A binder for this site on a Gp49 family protein from Pseudomonadota had to satisfy two kinds of chemistry: the backbone hydrogen-bonding groups of a β-strand, and a surrounding mix of aromatic, aliphatic and charged side chains.

Target sequence: MNDQAIEQEIQDKQLTSPRLSPEHIDDMIIAGSYHVFPGTTVTVCCLTLRNGTKLVGTNYGAIDPKQHDWDRGKQEAYNEAREQVWQLEGYLLRQRLHEQQGNIRGGS

Starting minibinder, 83 residues: MISREDLIEAIADHLSEQADGIGLGATLNAPSSPRVDYVFLTRSGAKEAARELAAENGLEPYSDDEIDEFVDAAAEIIEERRR

Structure prediction before any mutation:
Amino acid sequence: MNDQAIEQEIQDKQLTSPRLSPEHIDDMIIAGSYHVFPGTTVTVCCLTLRNGTKLVGTNYGAIDPKQHDWDRGKQEAYNEAREQVWQLEGYLLRQRLHEQQGNIRGGS
Amino acid sequence: MISREDLIEAIADHLSEQADGIGLGATLNAPSSPRVDYVFLTRSGAKEAARELAAENGLEPYSDDEIDEFVDAAAEIIEERRR
């Protein structure tokens, strides 16, 4: 087994033992949009992930519109949607680990 | 034969057709307002679109660092156009 084959095996093992990082999560997000419902402080953010998945985050804003920070409302709606990416990637990681455990016990 | 400057301009044109702005900072730190709609590309999205534009025009593959430079320059052009 040559050095290149050994190096490729190491890379493959790293790929099959994935890790969540803020950089990975942010890399999955390629686009988004904001909508503020007219006459309210309600902000919605819709994110598009690299694989086409859509995720929606919301922020209801301040009760008094004169005290509402519109930029903060957008940031909070974005963060709520971004948190859902963490949850989805966490599920995928757990599923891969579960399948690896099954493959190890049943595999050859 | 397309110059880097011409490519950067083409990328800026292409990206601005898809979005109002590039990057989370410009999008999230826009002037305070009850703006109803705003569409943005992230840095990852902008890089993907820039690579697709280059491929559609038969240009040789650019390195990831070169794409980063082009997107940064294009984003500045887009911001200047919107000021």
């Amino acid at each position: 087994m040559n050095d290149q084959a050994i190096e490729q095996e190491i890379q493959d093992k790293q790929l099959t033992s994935p890790r969540l990082s803020p950089e990975h999560i942010d890399d999955m997000i390629i686009a988004g949009s904001y909508h503020v419902f007219p006459g309210t402080t309600v902000t919605v953010c819709c994110l598009t992930l690299r694989n086409g998945t859509k995720l929606v985050g919301t922020n209801y804003g301040a009760i008094d519109p004169k005290q509402h920070d519109w930029d903060r409302g957008k940031q909070e709606a974005y963060n709520e949607a971004r948190e859902q990416v963490w949850q989805l990637e966490g599920y995928l990681l757990r599923q891969r680990l579960h399948e690896q455990q099954g493959n190890i016990r049943g595999g050859s | 034969m397309i110059s880097r400057e011409d490519l950067i301009e083409a990328i800026a044109d292409h990206l601005s057709e898809q979005a109002d702005g590039i990057g989370l900072g410009a999008t999230l730190n826009a002037p305070s307002s009850p703006r109803v709609d705003y569409v943005f590309l992230t840095r990852s999205g902008a890089k993907e679109a820039a690579r697709e534009l280059a491929a559609e025009n038969g240009l040789e593959p650019y390195s990831d660092d070169e794409i980063d430079e082009f997107v940064d320059a294009a984003a500045e052009i887009i911001e200047e156009r919107r000021r």

All structures and binding changes described here were predicted by computation, and none was observed in an experiment. In the starting model, the binder's second strand paired with the target, placing binder Y38, F40 and T42 opposite target Y34, G32 and I30. The preceding loop and following helix added contacts on either side. Each variant was compared with its parent, the best design up to that point. Residues belong to the binder unless marked as the target's.

## Variant 1: L24I, R35K, F40Y

Together, L24I, R35K and F40Y ranked worse than the parent. On the strand, tyrosine kept the backbone hydrogen bond to target G32 but lost phenylalanine's packing against target S33 and Y78. Its hydroxyl may have suited that surface poorly, although the two loop substitutions, at positions with little or no contact, could also have contributed.

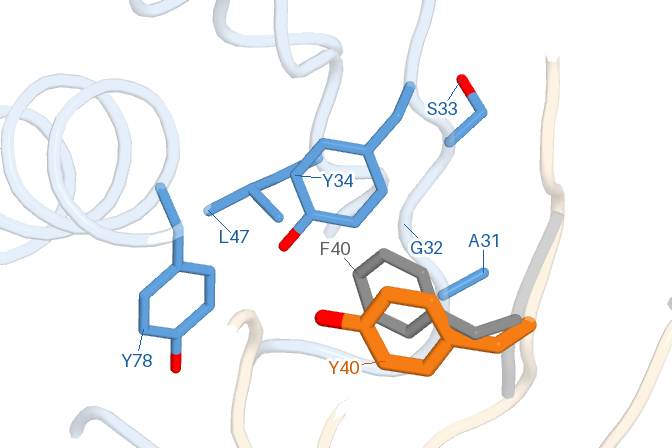
F40Y, with the old side chain in gray, the new one in orange, and target residues including G32, Y34 and Y78 in blue. The close-ups each come from a single predicted structure, whose polar contacts are dashed; a bond that most other predictions lack is treated as absent in the text.

## Variant 2: A26T

The loop substitution A26T left the ranking about the same. Alanine had made no lasting contact, and threonine only grazed target D71. The binder shifted and brought L24 against target Y34, with no net predicted benefit.

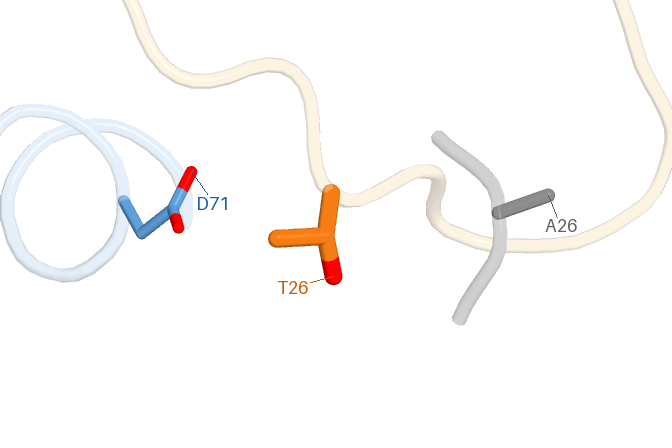
A26T near target D71, with the old binder superimposed on the new pose.

## Variant 3: S32P, V36D, F40W

The predicted effect of S32P, V36D and F40W was roughly neutral. Tryptophan retained phenylalanine's contacts and also reached target L47. In the loop, D36 lost valine's backbone hydrogen bond to target V36, and P32 lost a faint contact with target D71. Gains and losses may have cancelled.

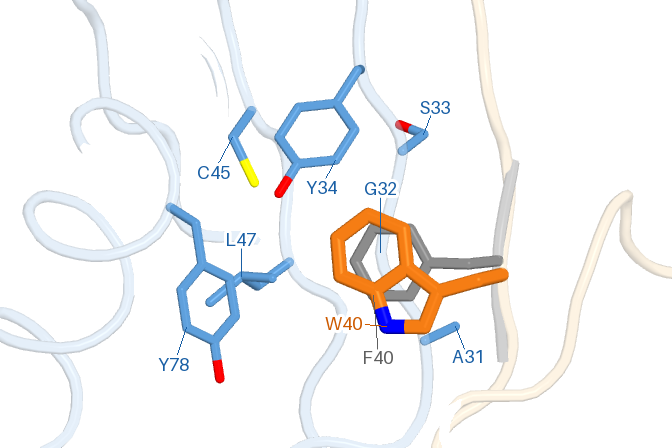
F40W among target residues including Y34, L47 and Y78.

## Variant 4: V39T

V39T ranked level with the parent. Both side chains merely brushed target G32 and S33, which may explain why this strand position tolerated a polar residue of similar shape.

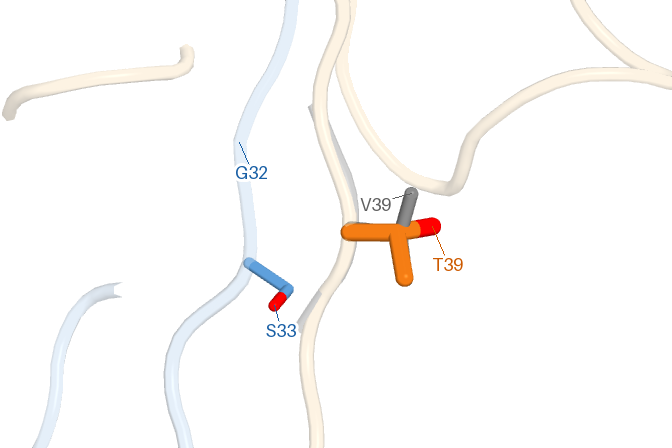
V39T beside target G32 and S33.

## Variant 5: F40D

F40D alone made a poorer predicted binder. The backbone bond to target G32 survived, but the ring's packing against target G32, S33, Y34 and Y78 vanished. The binder moved, bringing Y38 against target K74. Strand pairing apparently needed support from a large nonpolar side chain here, which a short, charged aspartate could not supply.

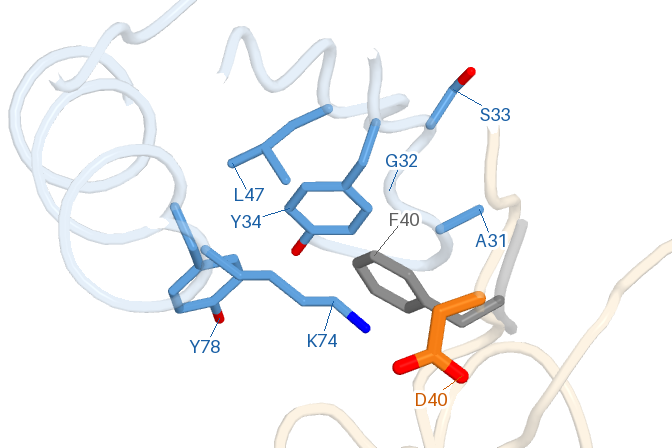
F40D with target residues including G32, Y34, K74 and Y78.

## Variant 6: P31D, P34Q, F40L

With P31D, P34Q and F40L, the design ranked far worse. In the parent, P34 had rested against target W70, F40 had covered the target strand, and P31 had made no stable contact. The variant could not be placed reliably, so its contacts were unknown. Losing two loop-stiffening prolines, the aromatic ring, or both could have been responsible.

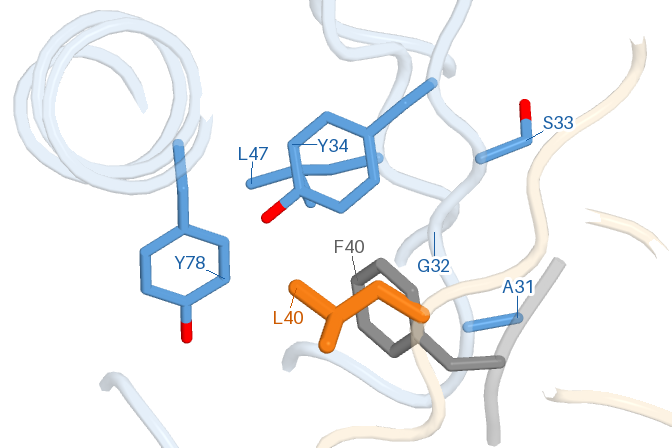
F40L with target residues including Y34, L47 and Y78.

## Variant 7: V36P, F40W, E48I

The combination of V36P, F40W and E48I ranked better and became the parent. Tryptophan again extended the packing to target L47. P36 packed against target V36 in place of a backbone hydrogen bond, and in the second helix I48 traded a salt bridge with target R50 for packing against it. F40W had also appeared in the neutral variant 3, so the gain could not be assigned to it alone.

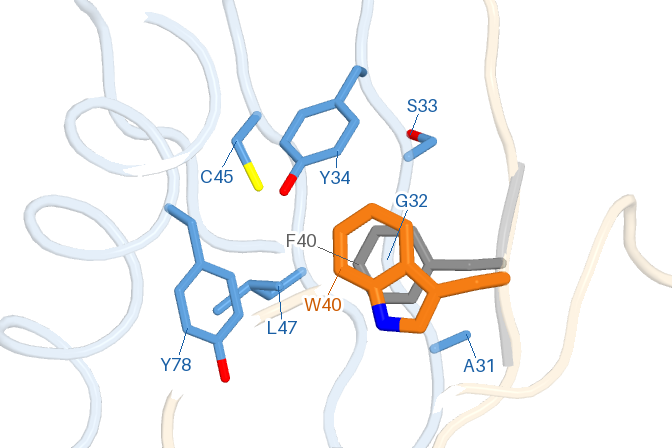
F40W with target residues including S33, Y34, L47 and Y78.

## Variant 8: G23L, T27D, L28D

G23L, T27D and L28D made little difference to the ranking. Position 27 gave up its packing against target D26 and only skimmed target Y78, while position 28 exchanged several glancing contacts for a backbone hydrogen bond to target Q75. These loop changes may have offset each other. Position 23, in the first strand, stayed out of contact.

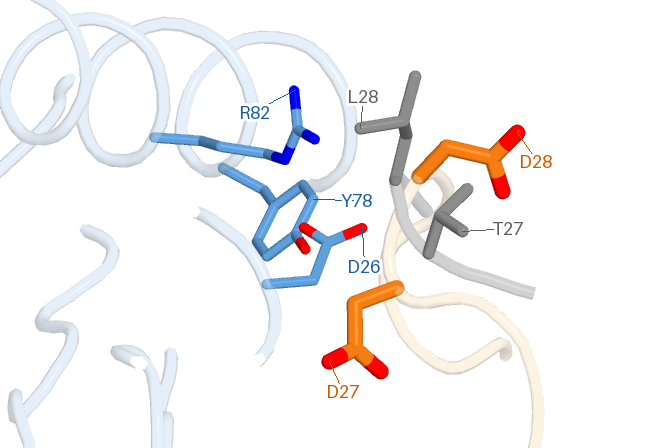
L28D and T27D with target D26, Y78 and R82.

## Variant 9: T27S, A30L, Y38R

For T27S, A30L and Y38R, the predicted effect was negative. S27 lost contact with target D26, and L30 only grazed target Q75 and Y78, whereas alanine had packed against the latter. R38 made a backbone hydrogen bond to target S33 instead of pairing and packing with target Y34. D37 took over that pairing, suggesting a slipped strand register, and W40 lost its packing against target S33.

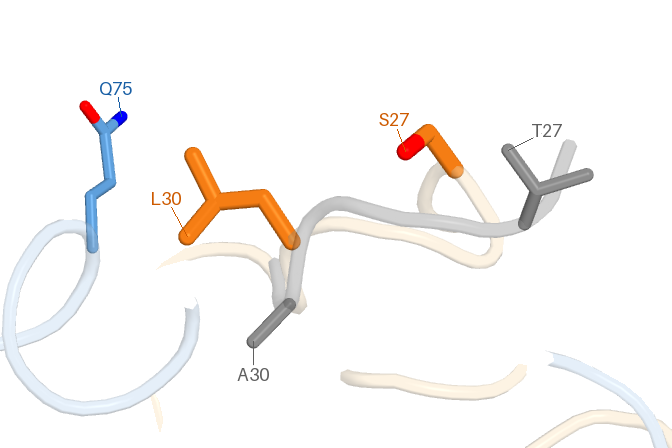
T27S and A30L near target Q75, with the old binder superimposed on the new pose.

## Variant 10: V39A, L41E, S44G

The variant carrying V39A, L41E and S44G ranked far lower, and its placement on the target was uncertain. V39 and L41 had touched the target only lightly, whereas S44 had hydrogen-bonded to target R50 and the backbone of target D27. Glycine lacks that hydroxyl and tends to weaken helices, but the two strand substitutions could also have done harm.

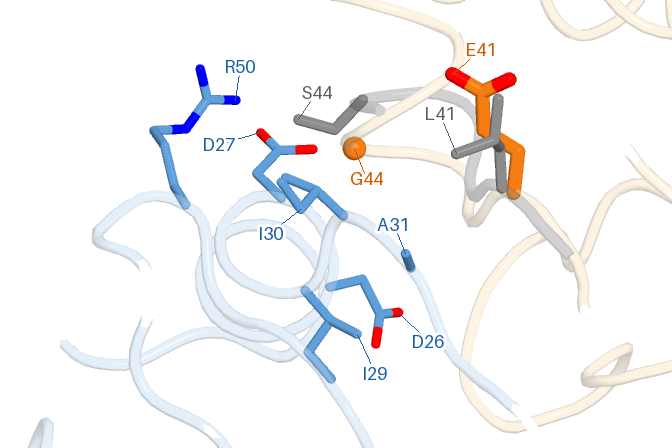
S44G and L41E with target residues including D27, I30 and R50.

## Variant 11: A26T

A26T, tried on the current parent, ranked higher and was carried forward. Where alanine had no stable partner, threonine hydrogen-bonded to target D26. T27 also gained packing against target I29, and P31 against target Y34. The same substitution had been neutral in variant 2, so its value probably depended on where the loop lay in each parent.

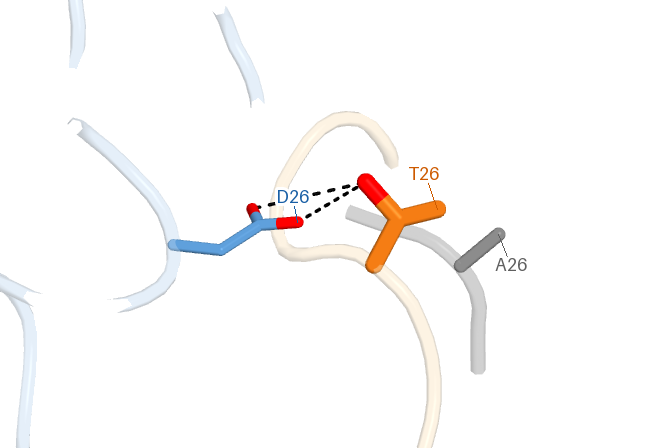
A26T beside target D26.

## Variant 12: P31L, V39H, T42L

P31L, V39H and T42L produced a far poorer predicted binder, with no dependable model of the complex. P31 had packed against target Y34 and Y78, while V39 had been peripheral. T42 had packed against target I29 and I30 and hydrogen-bonded to their backbone through its hydroxyl, which leucine lacks. Positions 31 and 42 were thus plausible causes, though neither was tested alone.

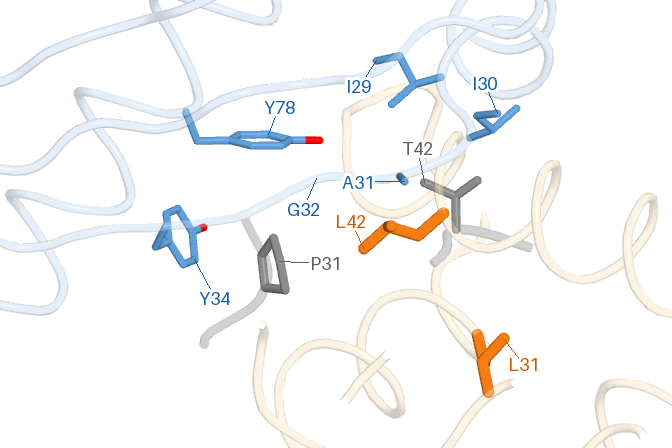
T42L and P31L near target I29, I30, Y34 and Y78, with the variant superimposed on the earlier design's pose.

## Variant 13: Y38L

The single substitution Y38L had a large negative predicted effect. Tyrosine's pairing and packing with target Y34 gave way to a backbone hydrogen bond to target S33, as had happened with arginine. Farther away, T27 lost contacts with target D26, I29 and R82. The aromatic ring seemed to help position both strand and loop.

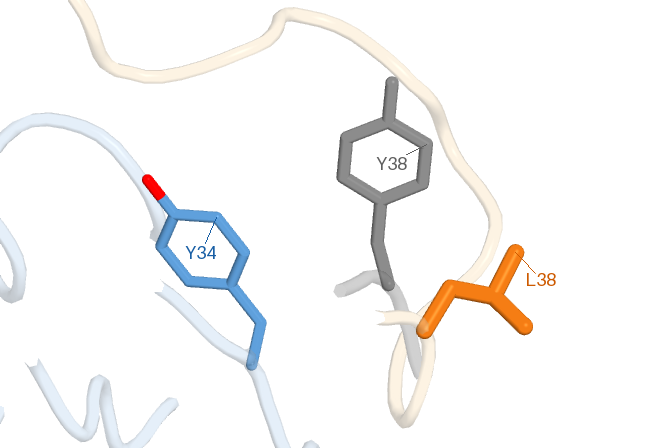
Y38L beside target Y34.

## Variant 14: A30L

On its own, A30L ranked far worse. Alanine had packed against target Q75 and Y78, with a backbone hydrogen bond to the former. Leucine lay against target Y34, K74 and Q75 without that bond, and T27 lost its hold on target D26. The bulkier side chain probably displaced the loop.

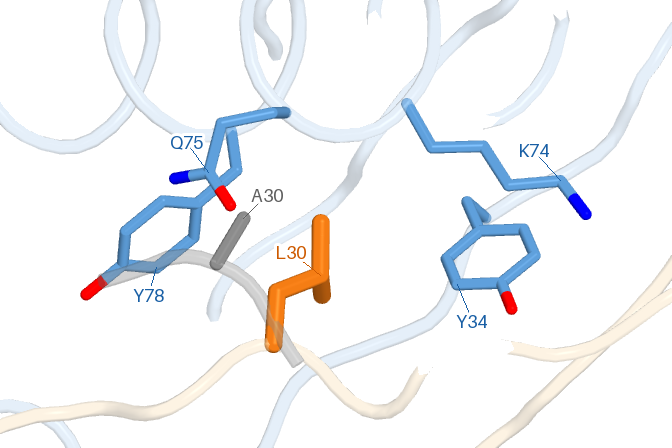
A30L with target Y34, K74, Q75 and Y78.

## Variant 15: G23F, A30P, R35D

G23F, A30P and R35D gave a better predicted binder, which became the parent. P30 kept alanine's packing against target Q75 and Y78 but not its hydrogen bond. D35 retained a backbone bond to target K74, and F23, like glycine, had no stable contact. Packing was lost between P31 and target Y34, D37 and target H35, and W40 and target L47. The contacts therefore did not explain the gain, though proline may have steadied the loop.

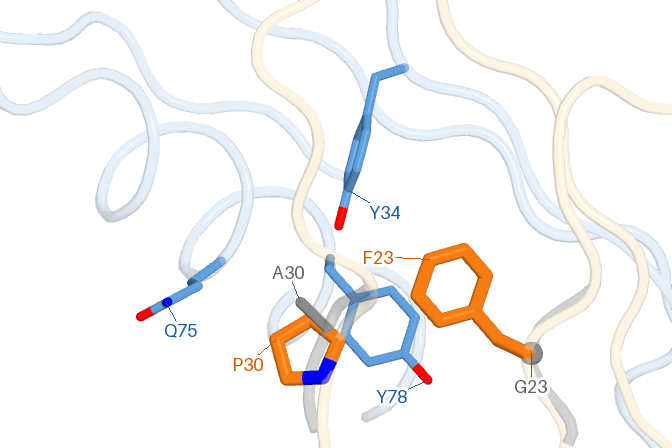
A30P and G23F with target Y34, Q75 and Y78.

## Variant 16: E5D, T27A, W40F

With E5D, T27A and W40F, the design ranked far lower. T27 had hydrogen-bonded to target D26, Y78 and R82, whereas alanine made no lasting contact, and T26, L28 and P31 lost interactions too. F40 lacked tryptophan's packing against target S33, and position 5, in the first helix, remained off the interface. The loop's losses pointed toward T27A, but its effect was not isolated.

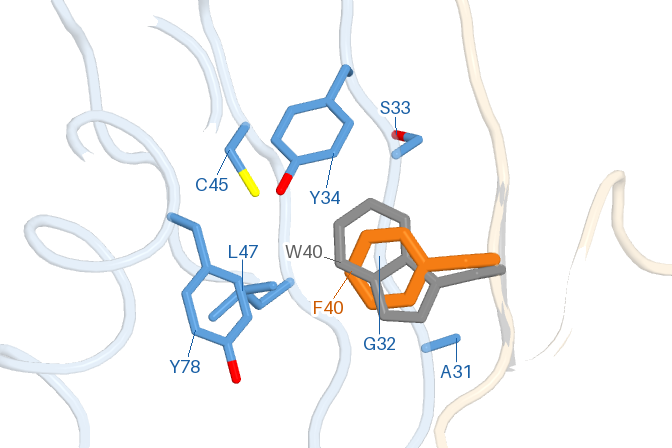
W40F with target residues including G32, S33, Y34 and Y78.

## The resulting design

Variant 15 was the best overall and ranked far better than the start, with a confidently predicted interface. It carried G23F, A26T, A30P, R35D, V36P, F40W and E48I.

Final sequence: MISREDLIEAIADHLSEQADGIFLGTTLNPPSSPDPDYVWLTRSGAKIAARELAAENGLEPYSDDEIDEFVDAAAEIIEERRR

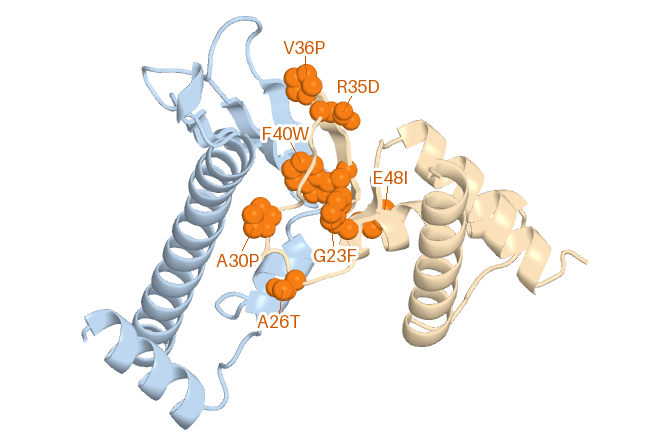
The final complex, with the target in pale blue, the binder in pale orange, and side chains that differ from the start as orange spheres.

The predictions favored a paired strand with aromatic side chains: tyrosine at 38 against target Y34, and a large nonpolar ring at 40, ultimately tryptophan, against target G32, S33, Y34 and Y78. Small hydroxyl-bearing residues at 42 and 44 bonded to the target backbone, although they were only replaced alongside other residues. In the loop, the predictions favored threonines at 26 and 27 near target D26, a compact alanine or proline at 30, and retention of P31 against target Y78.

The clearest substitutions to avoid were aspartate at 40 and leucine at 30 or 38, each of which lowered predicted binding by itself. Combinations that removed P31 or the hydroxyl at 42 or 44 also ranked poorly, as did the one that removed T27 after its hydrogen-bond network had formed.